# Editing an antibody against a LysM domain-containing protein

Target, a LysM domain-containing protein from Coriobacteriia: MPQRRTYTVMGSRPYTCRAGDSFDLLAGQAYRHETMASAIIAENPDFCDVVLFDGGEVIDLPLVDRVDSPDTLPPWRR

Starting antibody Fv, heavy-chain and light-chain variable domains: VH: EVQLVQSGAEVKEPGSSVKVSCKASGGTFRNNYISWVRQAPGQGLEWMGVIGLIFLKKNYAQKFQGRVTITADESTTTVYMELSSLRSDDTALYYCARLIIKIDDSGIITAWLDPWGQGTLVTVSS VL: AIRMTQSPSSLSASVGDRVTITCRASQSTRTGLNWYQQKPGKAPKVLIYGNSILQSGVPSRFSGSGSGTDFTLTISRLQPEDFATYYCQQYKSWAISFGGGTKVEIK

This is the structural model for those sequences.
Amino acid sequence: MPQRRTYTVMGSRPYTCRAGDSFDLLAGQAYRHETMASAIIAENPDFCDVVLFDGGEVIDLPLVDRVDSPDTLPPWRR
Amino acid sequence: EVQLVQSGAEVKEPGSSVKVSCKASGGTFRNNYISWVRQAPGQGLEWMGVIGLIFLKKNYAQKFQGRVTITADESTTTVYMELSSLRSDDTALYYCARLIIKIDDSGIITAWLDPWGQGTLVTVSS
Amino acid sequence: AIRMTQSPSSLSASVGDRVTITCRASQSTRTGLNWYQQKPGKAPKVLIYGNSILQSGVPSRFSGSGSGTDFTLTISRLQPEDFATYYCQQYKSWAISFGGGTKVEIK
Repeated sequence: MPQRRTYTVMGSRPYTCRAGDSFDLLAGQAYRHETMASAIIAENPDFCDVVLFDGGEVIDLPLVDRVDSPDTLPPWRR
Repeated sequence: EVQLVQSGAEVKEPGSSVKVSCKASGGTFRNNYISWVRQAPGQGLEWMGVIGLIFLKKNYAQKFQGRVTITADESTTTVYMELSSLRSDDTALYYCARLIIKIDDSGIITAWLDPWGQGTLVTVSS
Repeated sequence: AIRMTQSPSSLSASVGDRVTITCRASQSTRTGLNWYQQKPGKAPKVLIYGNSILQSGVPSRFSGSGSGTDFTLTISRLQPEDFATYYCQQYKSWAISFGGGTKVEIK
């Protein structure tokens, strides 16, 4: 049985959504686990009904400790 | 290992303000959430508010909204709680505590307080 | 904010007894519930977090269970050092709620 992993929240930063963002997509990008989308929703109850963001919405995005190696940063984040 | 050391006891007049300090040592200061909890004599625990230290995001209990201010100073690794317009029922032991927040891979959040400071007694004379 | 109803508010028990303390949350959340012990003159200390996970150094006679809105703390064989006040605590959206506490006294 795979063990359930836990992640320590290191902070919560504002994130300005882009058109076509969703909680599932953001969880996949931030945590590598789309199943963690409910944690973002729980910290942003004003947006709980959003399926796709229109762009420009500012949400609180929990930052967790490293799940992967530092080498996985996207190129545009330099 | 994070440790929290609070400022000493205070005696205050009604209508005044108190500012309690909570100095953190050990670990990385910015990676912490610090919460304030008070306990009146013979009473239970009452949450007052929390500050996240990376972005200084704050949330206060509704009962204290407008009277409580939580701030932080990274250069001294110290968090402050200020309570204004004091009245006699504000007499209590005031604790700071680190809030640990964990999220599992199914999105369940668990958040608890560990460690706690030693407490600061604030007495509001009648 | 989540209201936590903790019961009983006090109880008397003998060494060796099984003690059960309950908390009910005013609404269900997707969050773990925590339990604290506080002795007189001391800060509270966490016993159990995430419903059932024992904090390091906490004896195995302490256990937690429950989900949704109903949670229990059980002490299977009460010891002299267990006479204290116990609190449950819930988190939701950057807010913390404590139960009213349960004072466990010697019979």

The site spans target strands carrying Tyr7, Met10 to Pro14 and Asp60, helical residues from Thr35 to Glu43, and loop residues including Arg4 and Val9. Numbering is sequential along each chain.

All structures and binding effects here are computed, not measured. Each variant is compared with the baseline, the best design so far.

## Heavy-chain Tyr33→Phe and Ile101→Pro

Is the antibody a worse binder with Tyr33→Phe and Ile101→Pro? Yes, it is predicted to bind far worse.

In the baseline, Tyr33 in CDR-H1 hydrogen-bonds to the backbone of target Gly11 and Ser12, and Ile101 in CDR-H3 pairs backbones with target Val9. Phenylalanine lacks the hydroxyl and proline the backbone NH. Either could matter, but the variant has no reliable pose to inspect.

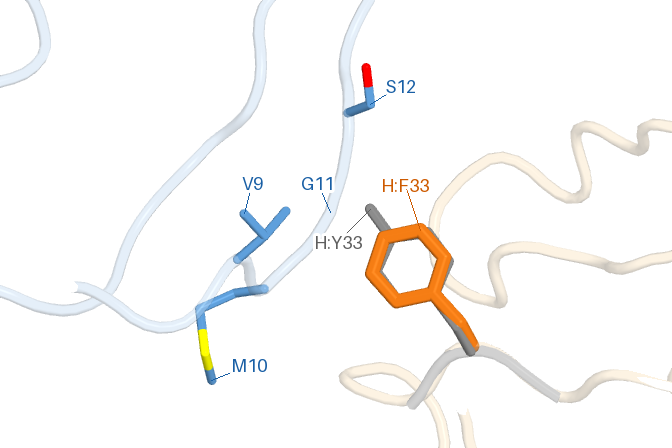
Heavy-chain Tyr33→Phe overlaid on the baseline pose near target Val9 to Ser12, with the old side chain gray, the new orange and the target blue. These views use one predicted model apiece and draw its polar contacts as dashes; the text goes by what most predictions agree on, which may be fewer bonds.

## Heavy-chain Lys58→Arg and light-chain Trp94→Gly

Do Lys58→Arg and Trp94→Gly strengthen or weaken binding? They are predicted to weaken it greatly.

Lys58 in CDR-H2 has no lasting target contact, whereas Trp94 in CDR-L3 lies against target Glu43 and hydrogen-bonds to it. Losing that ring is the likelier cause, though the new pose is uncertain.

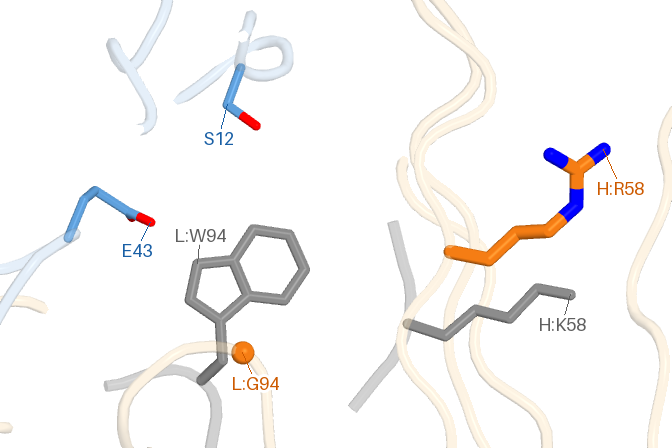
Light-chain Trp94→Gly and heavy-chain Lys58→Arg, with target Ser12 and Glu43.

## Heavy-chain Asp104→Glu and light-chain Tyr91→Leu

Do Asp104→Glu and Tyr91→Leu cost any binding? Yes, a large loss is predicted.

Asp104 in CDR-H3 forms a salt bridge with target Arg4, and Tyr91 in CDR-L3 hydrogen-bonds to target Glu43. Glutamate keeps the charge but reaches farther, while leucine has no side-chain donor. No dependable pose emerges.

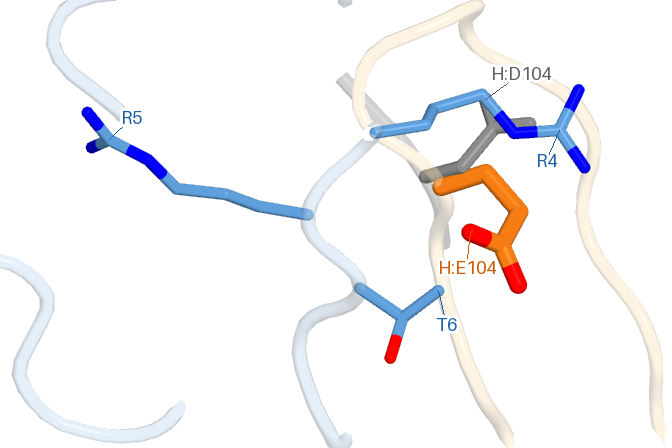
Heavy-chain Asp104→Glu overlaid on the baseline pose near target Arg4, Arg5 and Thr6.

## Heavy-chain Ile103→Leu and Asp105→Lys

Are Ile103→Leu and Asp105→Lys worth making? Probably not, as binding is predicted to fall.

In CDR-H3, Ile103 nestles against target Val9, Met36 and Ala39, and Asp105 lies against target Arg4. Leucine branches differently, and lysine may repel the arginine. The pose is too uncertain to check either idea.

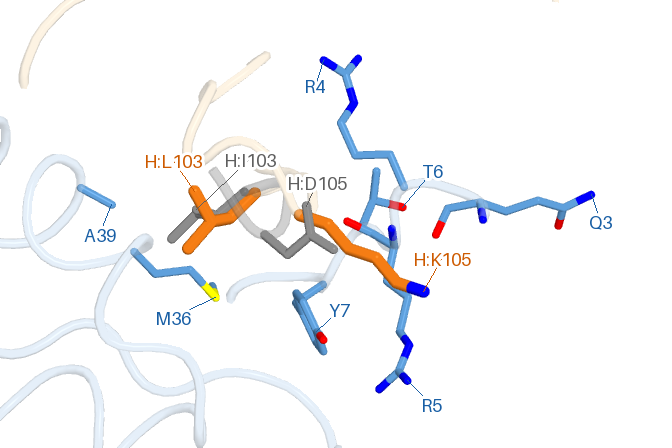
Heavy-chain Ile103→Leu and Asp105→Lys overlaid on the baseline pose near target Arg4, Tyr7, Met36 and Ala39.

## Heavy-chain Ile101→Thr and light-chain Ser93→Asn

Does the variant with Ile101→Thr and Ser93→Asn lose affinity? Yes, predicted affinity drops.

Threonine offers target Val9 less nonpolar surface than Ile101 does. Ser93 in CDR-L3 hydrogen-bonds to the backbone of target Ala42, where asparagine may fit less well. The model cannot place this variant securely.

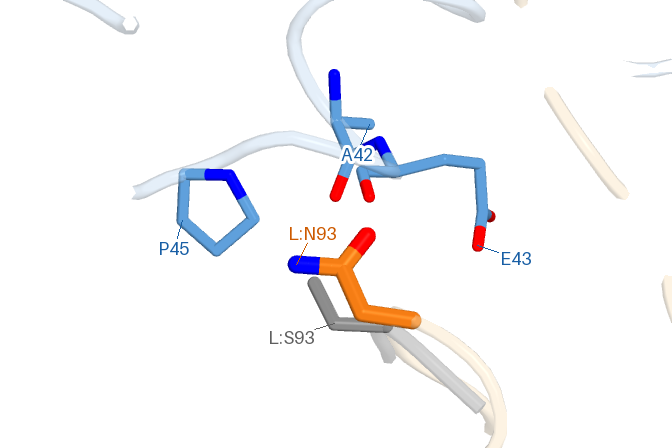
Light-chain Ser93→Asn overlaid on the baseline pose near target Ala42, Glu43 and Pro45.

## Heavy-chain Ile109→Phe and light-chain Ser93→Lys

Do Ile109→Phe and Ser93→Lys make a worse binder? Yes, the prediction is for weaker binding.

Ile109 in CDR-H3 rests on target Ala39 and Glu43, and Ser93 meets the same helix. Both replacements are bulkier and may crowd it, although the pose is unresolved.

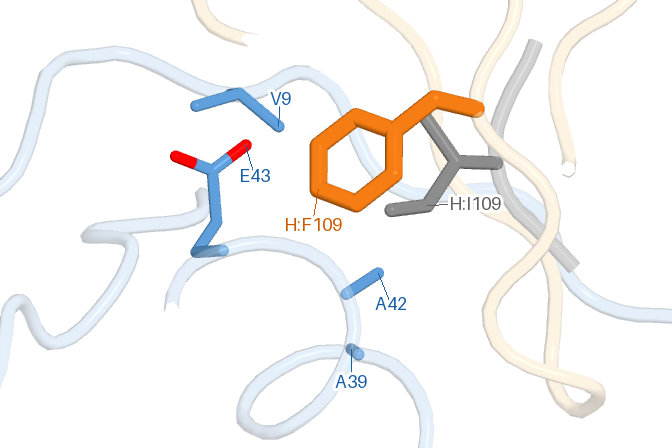
Heavy-chain Ile109→Phe with target Val9, Ala39, Ala42 and Glu43.

## Heavy-chain Phe55→Gln and Ile101→Arg

Is binding stronger or weaker with Phe55→Gln and Ile101→Arg? It is predicted to be weaker.

Phe55 in CDR-H2 covers target Ser12, Arg13, Pro14 and Leu63. Glutamine gives up that flat surface, while arginine brings bulk and charge beside target Val9. Neither their contacts nor their separate effects can be established.

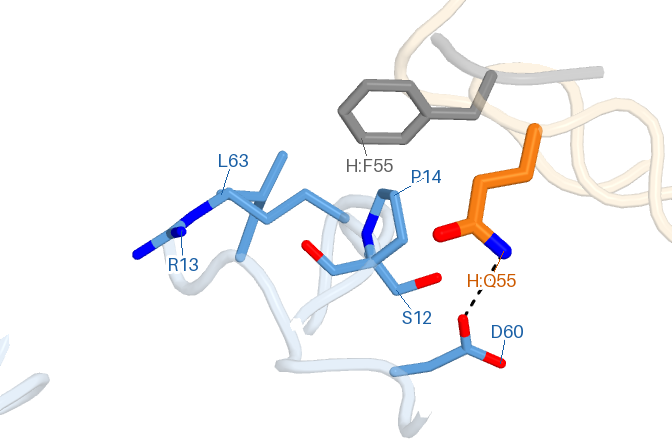
Heavy-chain Phe55→Gln with target Ser12 to Pro14, Asp60 and Leu63.

## Heavy-chain Asp104→Thr and light-chain Tyr91→Phe

Is there a price for Asp104→Thr and Tyr91→Phe? Yes, predicted binding falls sharply.

The pair removes the charge facing target Arg4 and the hydroxyl facing target Glu43. No trustworthy pose results, but keeping an aromatic ring at light-chain 91 is not enough here.

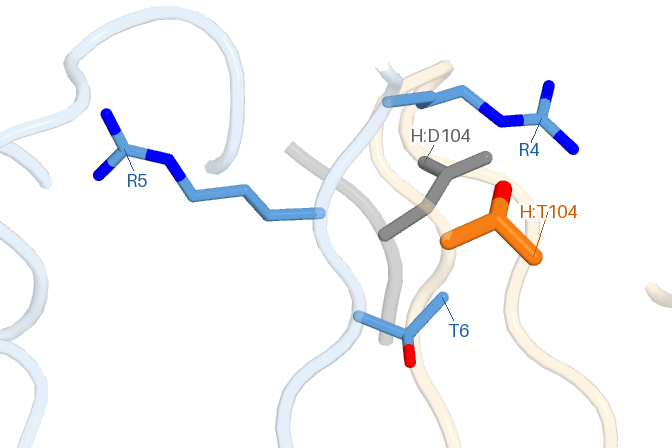
Heavy-chain Asp104→Thr overlaid on the baseline pose near target Arg4, Arg5 and Thr6.

## Heavy-chain Tyr33→Phe and light-chain Tyr91→Phe

Is it worth combining Tyr33→Phe and Tyr91→Phe? Probably not, since a steep fall in binding is predicted.

Only two hydroxyls disappear, one facing target Gly11 and Ser12, the other target Glu43. The pose becomes unreliable, suggesting that at least one is an important anchor.

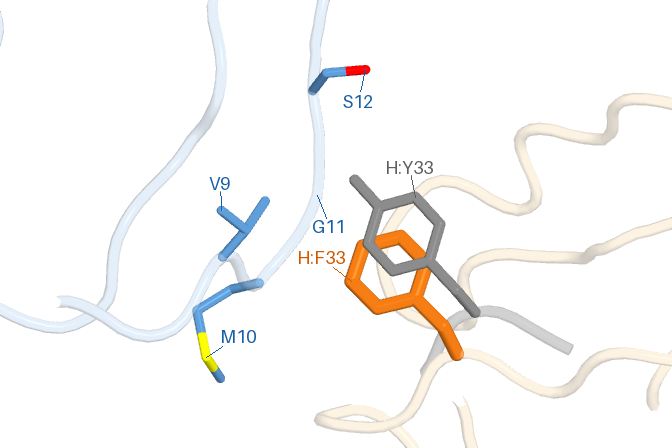
Heavy-chain Tyr33→Phe with target Val9 to Ser12.

## Heavy-chain Asn31→Tyr and Lys57→Tyr

Do Asn31→Tyr and Lys57→Tyr reduce affinity? Yes, predicted affinity is much lower.

Asn31 in CDR-H1 touches target Met10, and Lys57 in CDR-H2 forms a salt bridge with target Asp60. The tyrosines add bulk and remove that charge pairing. Where they would sit remains unclear.

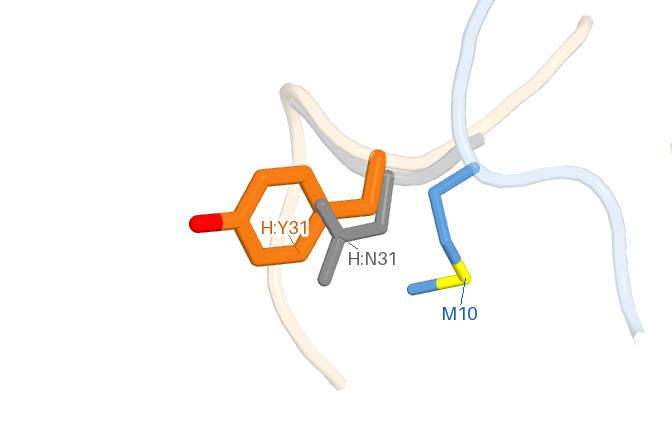
Heavy-chain Asn31→Tyr overlaid on the baseline pose near target Met10.

## Heavy-chain Ile54→Met and Lys102→Ile

Is the antibody a worse binder with Ile54→Met and Lys102→Ile? No, it is predicted to bind better.

Ile54 in CDR-H2 only grazes target Met10 and Gly11, whereas the longer, flexible methionine settles against them. In CDR-H3, Lys102 skims target Thr6 to Thr8, while isoleucine packs against Thr6. Heavy-chain Asp105 also gains a salt bridge with target Arg4. Closer packing plausibly helps, and both edits enter the baseline.

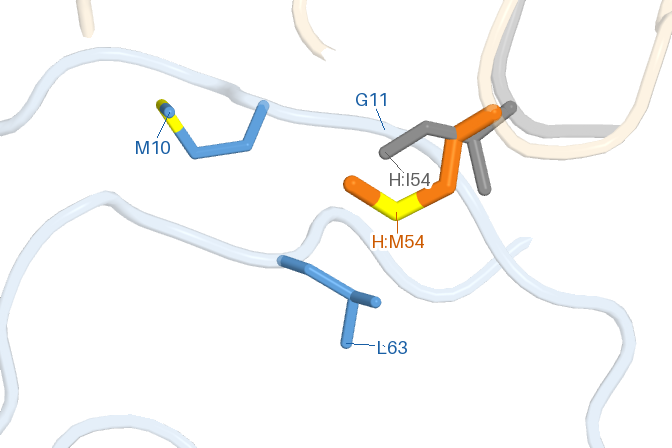
Heavy-chain Ile54→Met with target Met10, Gly11 and Leu63.

## Heavy-chain Met54→Ile and Asp104→Thr

Do Met54→Ile and Asp104→Thr strengthen or weaken binding? They are predicted to weaken it greatly.

Isoleucine keeps contact with target Met10 but loses Gly11, and threonine leaves target Arg4. Heavy-chain Tyr33 loses its packing on target Val9 and Gly11, and trades its backbone hydrogen bond from target Ser12 to Met10. The damage appears to spread beyond the edits.

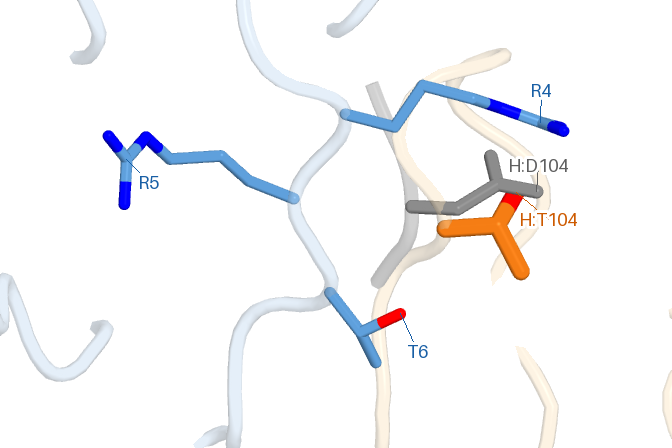
Heavy-chain Asp104→Thr with target Arg4, Arg5 and Thr6.

## Heavy-chain Phe55→Tyr and Ile101→Lys

Do Phe55→Tyr and Ile101→Lys cost any binding? No, a gain is predicted.

Tyrosine keeps a ring against target Ser12 and Arg13 and adds a hydrogen bond to target Asp60. Lysine preserves the backbone pairing and packing with target Val9 and adds a salt bridge to target Glu43. Each thus appears to keep an old job while reaching an acid. The earlier Arg101 variant also lacked the ring at 55, so it cannot rank arginine against lysine. Both edits join the baseline.

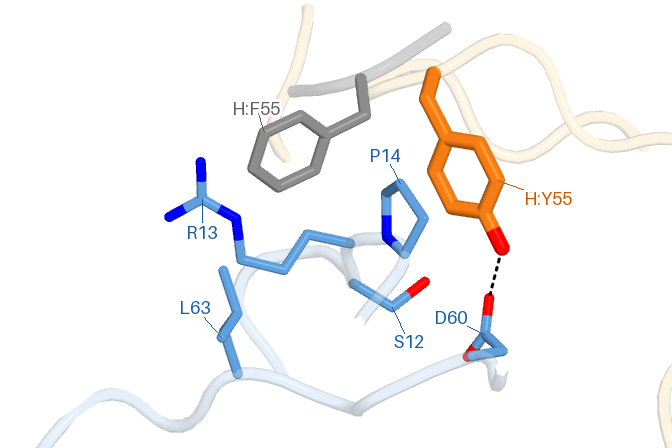
Heavy-chain Phe55→Tyr with target Ser12 to Pro14, Asp60 and Leu63.

## Heavy-chain Asn31→Leu and Lys57→Leu

Are Asn31→Leu and Lys57→Leu worth making? Probably not, as weaker binding is expected.

Leu31 still touches target Met10 but loses the backbone hydrogen bond that Asn31 now makes with target Gly11. Leu57 cannot form the salt bridge to target Asp60, and heavy-chain Tyr55 loses its bond to that acid too. These polar losses plausibly explain the decline.

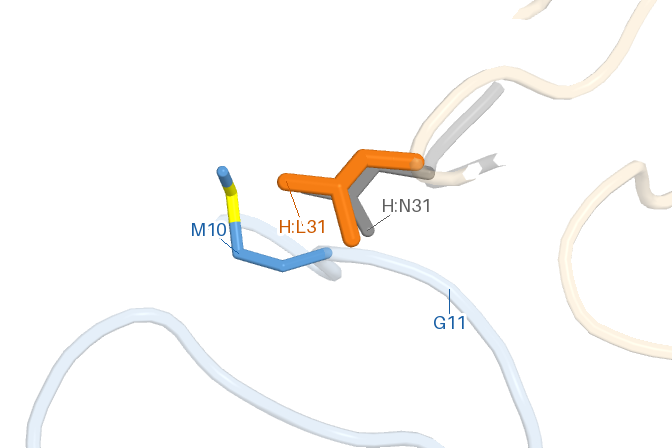
Heavy-chain Asn31→Leu with target Met10 and Gly11.

## Heavy-chain Tyr33→Ser and Ile102→Leu

Does the variant with Tyr33→Ser and Ile102→Leu lose affinity? Yes, a loss is predicted.

Serine keeps a hydroxyl but apparently lacks the reach, and Tyr33's contacts with target Val9, Gly11 and Ser12 vanish. Leu102 packs against target Thr8, which Ile102 only brushes in this baseline, but the pair still falls short.

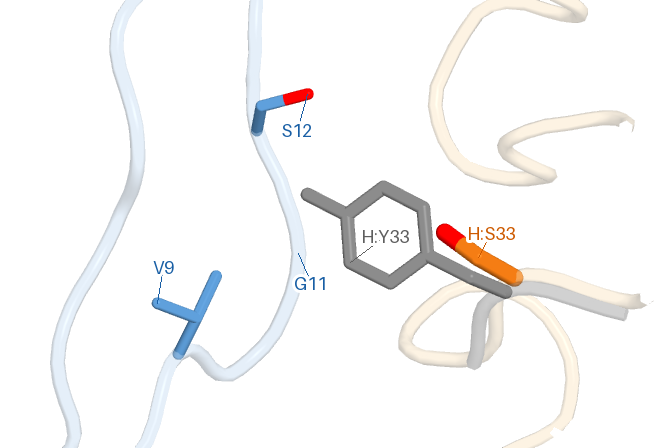
Heavy-chain Tyr33→Ser with target Val9, Gly11 and Ser12.

## Heavy-chain Asn31→Val and Ile108→Val

Do Asn31→Val and Ile108→Val make a worse binder? No, predicted binding improves.

Val31 retains both the packing on target Met10 and the backbone bond to target Gly11. Position 108 in CDR-H3 has no persistent target contact before or after. The contacts do not explain the gain, and both edits pass into the baseline.

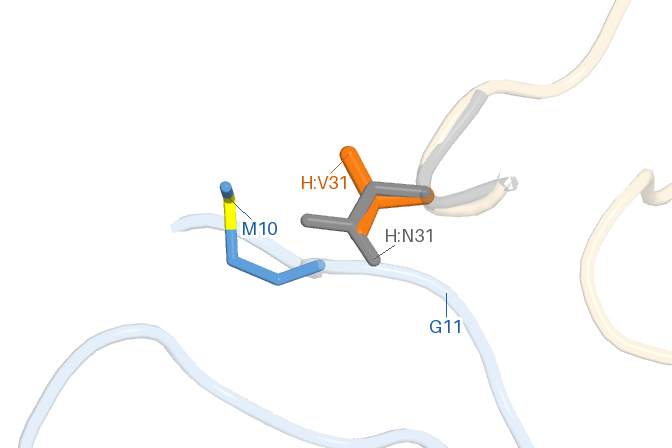
Heavy-chain Asn31→Val with target Met10 and Gly11.

## Heavy-chain Ser106→Gly and light-chain Tyr91→Leu

Is binding stronger or weaker with Ser106→Gly and Tyr91→Leu? It is predicted to be far weaker.

Ser106 in CDR-H3 hydrogen-bonds to target Arg4 and, through its backbone, to target Ser38. Glycine loses both bonds, Leu91 loses target Glu43, and the pose shifts. Loosening two separate anchors may let the antibody slide.

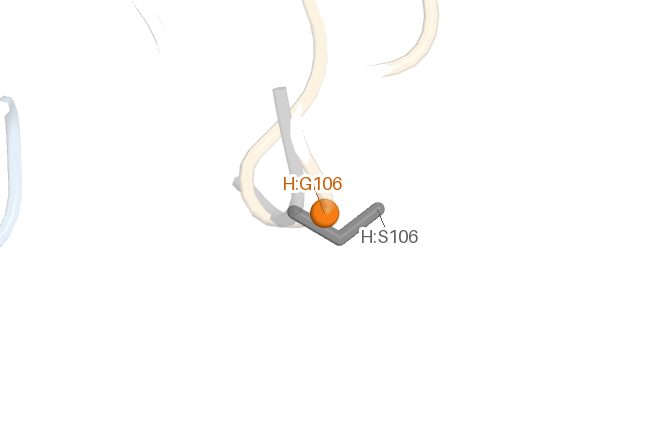
Heavy-chain Ser106→Gly, with the baseline antibody overlaid on the new pose and no target residue close enough to draw.

## Heavy-chain Tyr55→Ile and light-chain Tyr91→Arg

Do Tyr55→Ile and Tyr91→Arg cost any binding? Yes, a large loss is predicted.

Ile55 merely brushes target Ser12, giving up the ring's packing and the bond to target Asp60. Arg91 replaces tyrosine's packing and hydrogen bond at target Glu43 with a salt bridge, and heavy-chain Lys57 gains one with Asp60. These charge pairs apparently cannot make up for the losses.

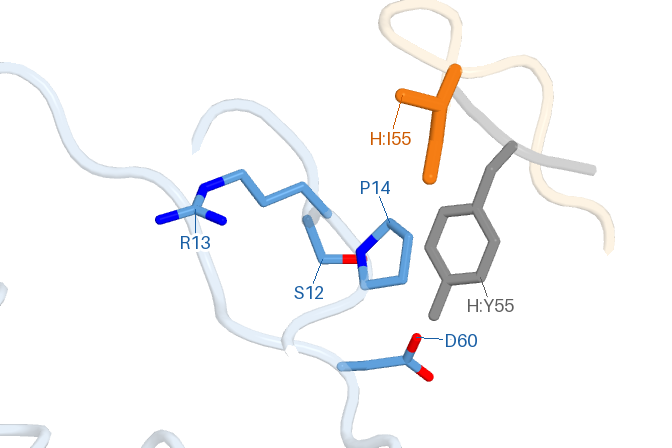
Heavy-chain Tyr55→Ile with target Ser12 to Pro14 and Asp60.

## What this target wants

The best design carries heavy-chain Asn31→Val, Ile54→Met, Phe55→Tyr, Ile101→Lys, Lys102→Ile and Ile108→Val. It is predicted to bind far better than the start, with a confidently modelled interface.

Final sequence: VH: EVQLVQSGAEVKEPGSSVKVSCKASGGTFRVNYISWVRQAPGQGLEWMGVIGLMYLKKNYAQKFQGRVTITADESTTTVYMELSSLRSDDTALYYCARLIKIIDDSGVITAWLDPWGQGTLVTVSS VL: AIRMTQSPSSLSASVGDRVTITCRASQSTRTGLNWYQQKPGKAPKVLIYGNSILQSGVPSRFSGSGSGTDFTLTISRLQPEDFATYYCQQYKSWAISFGGGTKVEIK

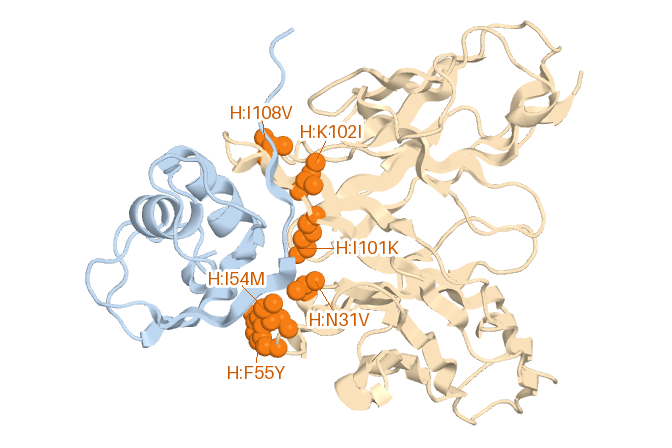
The final complex, with the target pale blue, the antibody pale orange and changed side chains as orange spheres.

The predictions favor a CDR-H3 that pairs backbones with target Arg5, Tyr7 and Val9. Heavy-chain Ile103 and Ile109 supply nonpolar packing against the helical face, while Asp104, Asp105 and Ser106 engage target Arg4.

Along target Val9 to Pro14, they favor heavy-chain Tyr33 and Tyr55, each offering a ring and a hydroxyl, alongside compact Val31 and flexible Met54. Target Asp60 is met by heavy-chain Tyr55 and Lys57. Target Glu43 is met by heavy-chain Lys101 and light-chain Tyr91 and Trp94, with small light-chain Ser93 nearby.

Because edits come in pairs, individual credit remains uncertain. The predictions nevertheless argue against removing those rings and hydroxyls, altering the aspartates near target Arg4, replacing heavy-chain Lys57 with a neutral residue, putting proline at heavy-chain 101, or adding bulk beside target Ala39 to Glu43.